Side-chain swaps in a nanobody against YurK

The nanobody covers a patch of the putative HTH-type transcriptional regulator YurK made up of its N-terminal tail, parts of its helices and the adjoining loops. The surface mixes aromatic and aliphatic side chains with charged and polar ones.

Target sequence: MKAVLDDSRPIFQQIYEMIEDDIIEGELAEGDQIPSTTEISKFYQVNRATAQKGLGVLVDEGYAYKQRGVGIFVAEGATKKLIEQRKKEFRLQFVKPLLEESKRLRMTKEEVIKFIEEANND

Starting nanobody: QVQLQESGGGLVQAGGSLRLSCAASGSTFSLGLMGWYRQAPGKQRELLASIAGNGRTKYADSVKDRFTISRDNAKNTVYLQINSLKPEDTAVYYCNSLVWGRRYRLEDYWGQGTQVTVSS

Structure prediction before any mutation:
Amino acid sequence: MKAVLDDSRPIFQQIYEMIEDDIIEGELAEGDQIPSTTEISKFYQVNRATAQKGLGVLVDEGYAYKQRGVGIFVAEGATKKLIEQRKKEFRLQFVKPLLEESKRLRMTKEEVIKFIEEANND
Amino acid sequence: QVQLQESGGGLVQAGGSLRLSCAASGSTFSLGLMGWYRQAPGKQRELLASIAGNGRTKYADSVKDRFTISRDNAKNTVYLQINSLKPEDTAVYYCNSLVWGRRYRLEDYWGQGTQVTVSS
């Protein structure tokens, strides 16, 4: 979990994105309890509705499940589902803009691949 | 492990001001929620003000017009400016830090407290 939220972006999105990142990275395992609405609202000083909205996205997308009177938990299969979804987003958010810019700069495919290989060595 | 050290308390006449400081040490907790509480003799500890890592603040209604919380992240220090002091403000003032512990459970850390005494 981040210690600081960016006020220039919707707060509820940052809440669910932080938890998704923790699931993908293995910091939250399937079946682990996710921080509560109360804990999130207290720590980030955001209203409960905003915290609830952020956690609600995880439940609605099937990455978490609610156990009534107990809390919210990481759903079975959530890690794999999140990784697959992030790979789709990776293509659109990173690869497509990269290719568009490389085309503007008249780069060949070989040049783009070389830059990727060089970045991996940094 | 977070360690908190309060300073700036003392004896002051009614209508006066003090600036309380809380220096924090340990990794990454300086980006977390910091707070000031007080406890008068025979009373429960009460929250006065809190400040999140991004500068968001909250105040108790009883002090919102007289007290100001601020932080200096570079110094890992939080401040409480306490103005227009009244004898009713006499208490031990505590700094609190809230951090994400292991498995992202919230953990509280407390300072030793600093005495504020307001004379009439």
């Amino acid at each position: 979990m981040k210690a600081v939220l960016d006020d220039s972006r919707p707060i509820f999105q940052q809440i669910y994105e932080m938890i998704e990142d923790d699931i993908i990275e293995g910091e939250l395992a399937e079946g682990d309890q996710i921080p509560s609405t109360t804990e999130i609202s207290k720590f980030y000083q955001v209203n409960r509705a905003t915290a609830q909205k952020g956690l609600g996205v995880l439940v609605d997308e099937g990455y978490a499940y609610k156990q009534r009177g107990v809390g919210i938990f990481v759903a079975e299969g959530a890690t794999k589902k999140l990784i697959e979804q992030r790979k789709k987003e990776f293509r659109l958010q990173f690869v497509k803009p990269l290719l568009e810019e490389s085309k503007r700069l008249r780069m060949t495919k070989e040049e783009v691949i070389k830059f990727i290989e060089e970045a991996n060595n940094d | 492990q977070v360690q908190l050290q309060e300073s700036g308390g003392g004896l002051v006449q009614a209508g006066g001001s003090l600036r309380l400081s809380c220096a924090a040490s340990g990794s990454t907790f300086s980006l977390g929620l910091m707070g000031w509480y007080r406890q008068a003799p025979g009373k429960q500890r009460e929250l006065l003000a809190s400040i999140a890592g991004n500068g968001r603040t909250k105040y108790a209604d009883s002090v919102k017009d007289r007290f100001t919380i601020s932080r200096d992240n570079a110094k890992n220090t939080v401040y409480l400016q306490i103005n227009s002091l009244k004898p009713e403000d006499t208490a031990v003032y505590y700094c609190n830090s809230l951090v994400w512990g292991r498995r992202y459970r919230l953990e509280d850390y407390w300072g030793q407290g600093t005495q504020v005494t307001v004379s009439s």

All structures and binding effects here are computed estimates that await experimental confirmation. Numbering runs sequentially along each chain and follows no antibody scheme. Each candidate is compared with the reference, meaning the best design so far.

The W100F candidate shows a predicted loss of affinity. In CDR3, the binder's Trp100 lies against target Met1, Pro35, Glu39, Ile40, Phe43 and Tyr44, and hydrogen bonds to Tyr44. Phenylalanine keeps much of this packing but loses Ile40 and Tyr44, hydrogen bond included. The site probably suits the larger indole and its NH donor, and Trp100 stays.

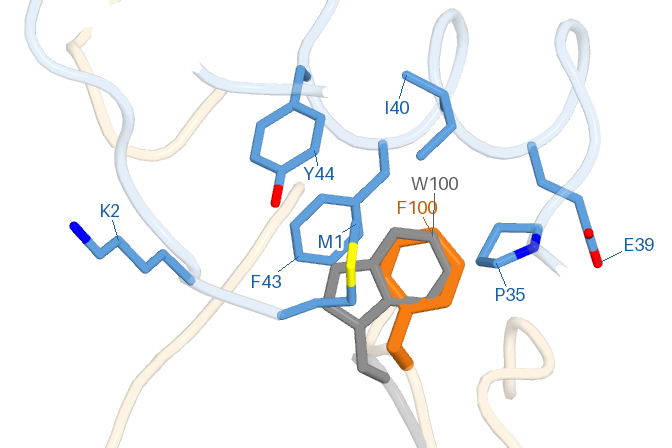
W100F beside target Met1, Pro35, Glu39, Ile40, Phe43 and Tyr44, with the old side chain gray, the new one orange and target residues blue. In every panel, a dashed line is a polar contact in that particular model; only those that persist from model to model count as bonds in the text.

Following L106F, the nanobody is predicted to bind far more weakly. Either side chain at this CDR3 position meets target Glu39 and Phe43. With the ring present, however, the binder's Trp100 loses Glu39 while its Leu98 picks up Phe43. The extra bulk may disturb the neighboring packing, so leucine is kept.

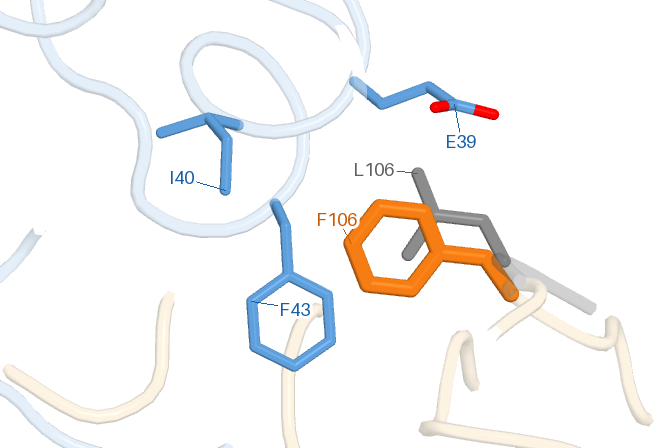
L106F with target Glu39, Ile40 and Phe43.

L98Y is a probable wash in predicted binding. The binder's Leu98, also in CDR3, rests against target Lys42, whereas tyrosine only grazes Lys42 and Phe43. The binder's Trp100 also stops packing against target Tyr44. The larger side chain appears to add nothing useful, and the reference stands.

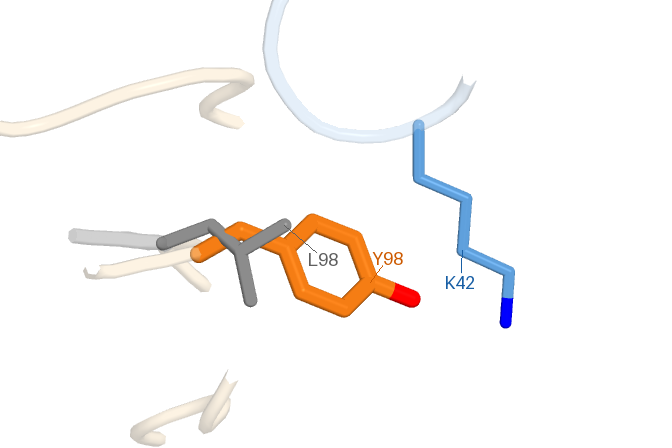
L98Y with target Lys42.

For this binder, L106W is expected to hinder binding severely. Leucine fits against target Glu39 and Phe43, but the tryptophan candidate cannot be placed reliably on the target, so its contacts are unknown. Together with the phenylalanine result, this suggests too little room for an aromatic ring. The swap is dropped.

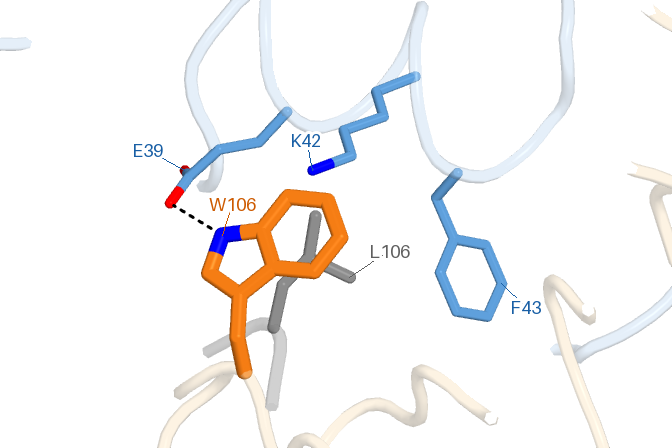
L106W with target Glu39, Lys42 and Phe43.

When R103M is introduced into the reference, modelled binding holds steady. Neither arginine nor methionine at this CDR3 position keeps a consistent contact with the target, which may be why removing the charge makes little difference. Arginine remains.

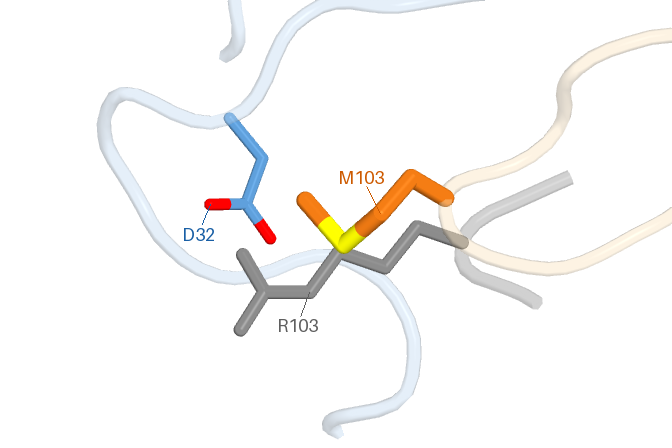
R103M with target Asp32.

For L31F, computed affinity shows no real departure from the reference. The binder's Leu31 in CDR1 only brushes target Ala3, and phenylalanine does the same. The added hydrophobic surface seems to find nothing to bury against, and the swap is not adopted.

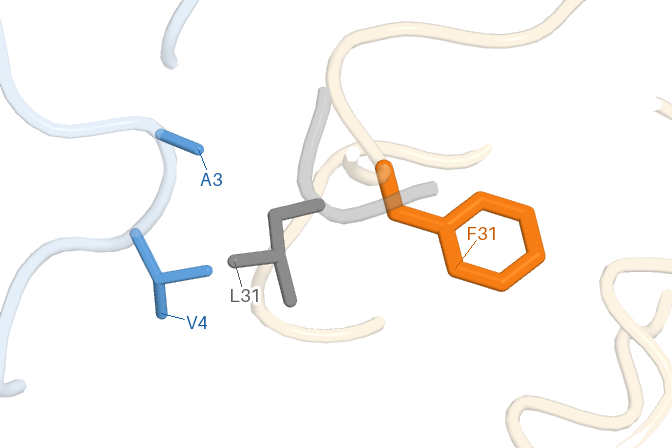
L31F with target Ala3 and Val4.

The N54A candidate comes out level in predicted affinity. The binder's Asn54 in CDR2 hydrogen bonds to target Asp7, while alanine merely skims Val4, Leu5 and Asp7. Elsewhere, binder Ala52 gains packing against target Tyr44 as binder Trp100 loses it, and binder Arg56 adds a hydrogen bond to the Tyr44 backbone and packing against Gln45. Either these shifts compensate or the original bond is worth little. Asparagine stays.

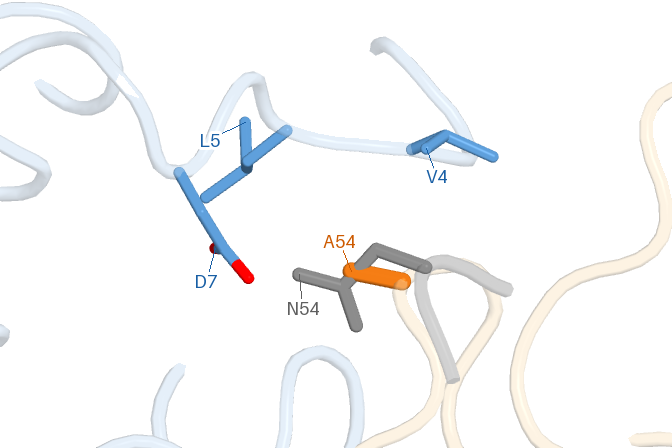
N54A with target Val4, Leu5 and Asp7.

Following L33D, the nanobody is expected to bind much more weakly. Its Leu33 in CDR1 sits against target Lys42, Phe43 and Gln45, and with aspartate no dependable bound arrangement emerges. A likely reason is the cost of stripping water from a short, charged side chain next to an aromatic ring, even with a lysine nearby. The swap is rejected.

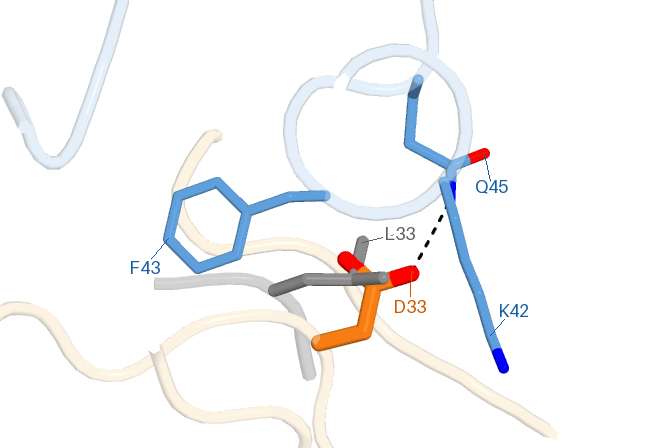
L33D with target Lys42, Phe43 and Gln45.

L31V probably makes no difference, according to the prediction. The shorter valine gives up leucine's faint contact with target Ala3, and packing against target Gln45 passes from the binder's Lys58 to its Arg56. Neither change seems to matter much, and the reference is unchanged.

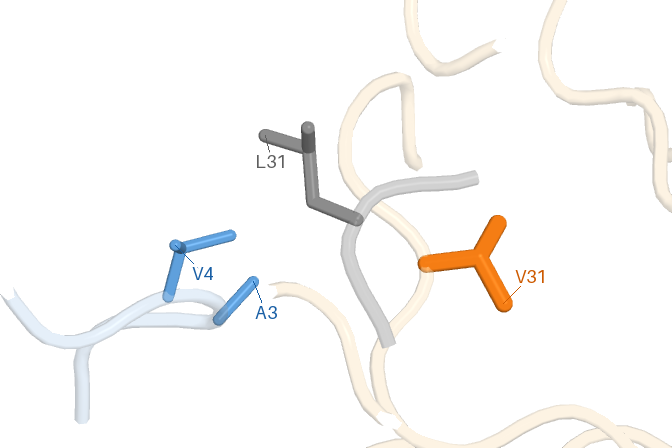
L31V with target Ala3 and Val4.

For this binder, L31M is modelled as binding-neutral. Flexible methionine reaches target Val4 as well as Ala3, but only lightly. Like the other swaps here, it points to a position on the fringe of the interface, and leucine is retained.

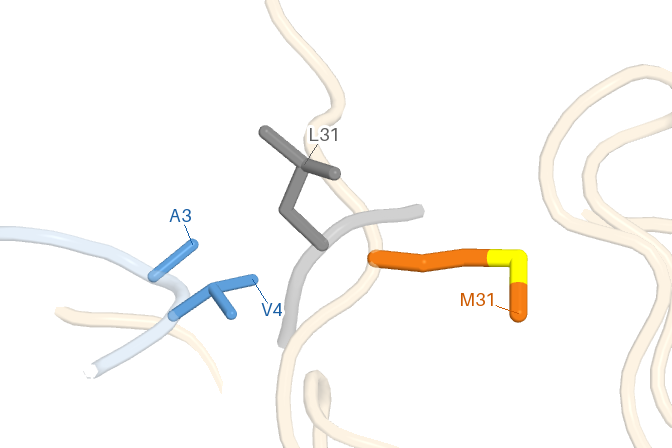
L31M with target Ala3 and Val4.

When L33H is introduced into the reference, predicted binding improves. Histidine gives up leucine's packing against target Lys42, keeps Phe43 and Gln45, and adds a hydrogen bond to Gln45. Around it, binder Ala52 now meets target Tyr44, binder Leu98 meets Phe43, and binder Arg56 makes a backbone hydrogen bond with Gln45. An imidazole can both pack and hydrogen bond while staying uncharged, which plausibly sets it apart from leucine and aspartate. This candidate becomes the reference.

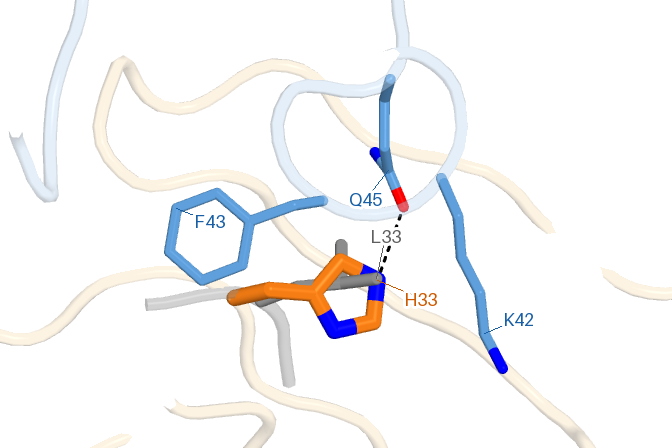
L33H with target Lys42, Phe43 and Gln45.

For K58N, computed affinity matches that of the new reference. The binder's Lys58 in CDR2 is by now only marginally in touch with target Gln45, as is the asparagine that replaces it. Binder Arg56 trades its backbone hydrogen bond with Gln45 for packing, apparently an even exchange. Lysine is kept.

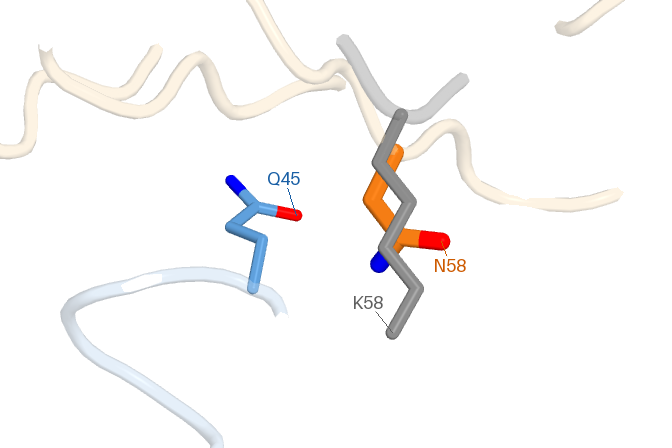
K58N with target Gln45.

The Y104V candidate shows a predicted gain in affinity. In the reference, Tyr104 of CDR3 lies against target Met1, Asp22, Glu27, Leu28 and Pro35 and hydrogen bonds to Asp22. Valine reaches the same residues without that bond. Binder Arg56 also loses its backbone hydrogen bond with target Gln45, and binder Trp100 loses Ile40, so the contacts alone do not explain the gain. A compact, branched side chain may simply fit with less strain. Y104V is carried forward alongside L33H.

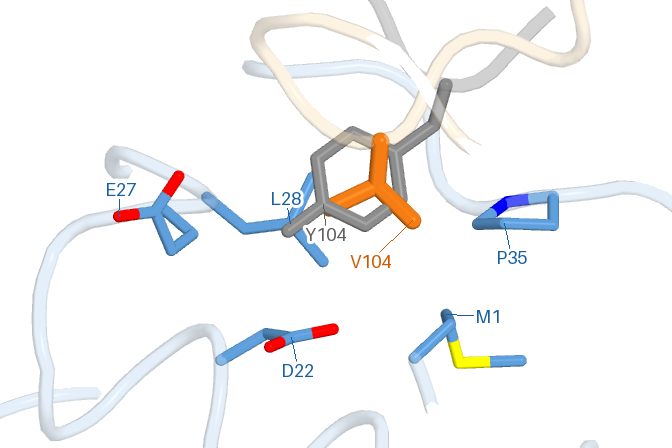
Y104V with target Met1, Asp22, Glu27, Leu28 and Pro35.

Following I51V, the nanobody is predicted to bind about as strongly as before. Isoleucine and valine at this CDR2 position both make only glancing contact with target Gln45, so the lost carbon probably does little at the interface. Isoleucine stays.

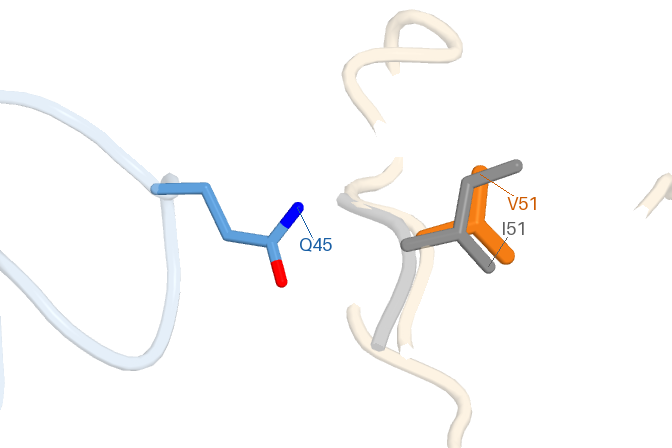
I51V with target Gln45.

G53F is a probable impairment to modelled binding. The binder's Gly53 in CDR2 sits just within reach of target Ala3 and Val4, and phenylalanine packs against Val4. That added contact does not account for the decline. The loop may need glycine's backbone freedom, or the ring may crowd the target's tail. Glycine is kept.

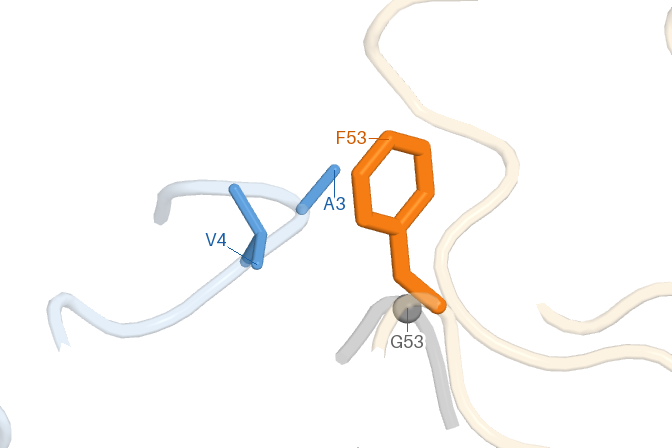
G53F with target Ala3 and Val4.

The best design overall is L33H+Y104V, which is predicted to bind far better than the starting nanobody and has a confidently modelled interface.

Final nanobody: QVQLQESGGGLVQAGGSLRLSCAASGSTFSLGHMGWYRQAPGKQRELLASIAGNGRTKYADSVKDRFTISRDNAKNTVYLQINSLKPEDTAVYYCNSLVWGRRVRLEDYWGQGTQVTVSS

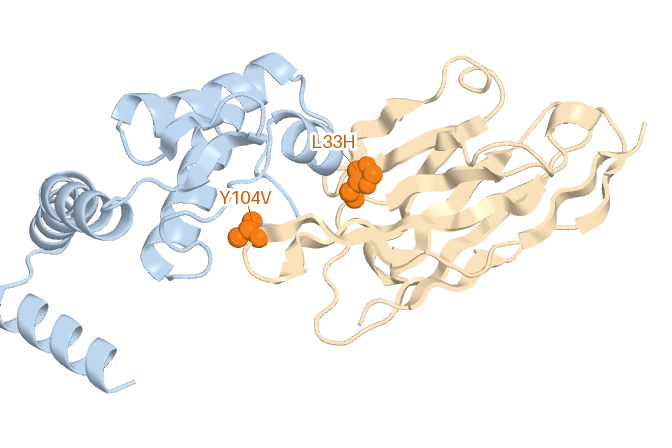
The whole final complex, with the target pale blue, the binder pale orange and the L33H+Y104V side chains as orange spheres.

Some polar contacts vary between models. In the final complex, binder His33 hydrogen bonds to the backbone of target Lys42 while packing against Phe43 and Gln45. Binder Arg56 bonds to the Gln45 backbone, and binder Arg103 forms a salt bridge with target Asp32, although its earlier replacement was predicted to be neutral.

The predictions favor a binder that wraps the target's stretch from Glu39 to Gln45 with closely fitting side chains. In CDR3, that means tryptophan at 100 to span Met1, Pro35 and Phe43 and bond to Tyr44, leucine at 106 against Glu39 and Phe43, and compact valine over tyrosine at 104, near Leu28 and Pro35. In CDR1, they favor histidine at 33, which both packs and hydrogen bonds, with Ser50 and Ala52 of CDR2 also engaging target Gln45. The swaps tried at binder positions 31, 51, 54, 58, 98 and 103 leave predicted binding about the same. The predictions argue against aspartate at 33, the smaller phenylalanine ring at 100, large aromatics at 106 and phenylalanine in place of Gly53.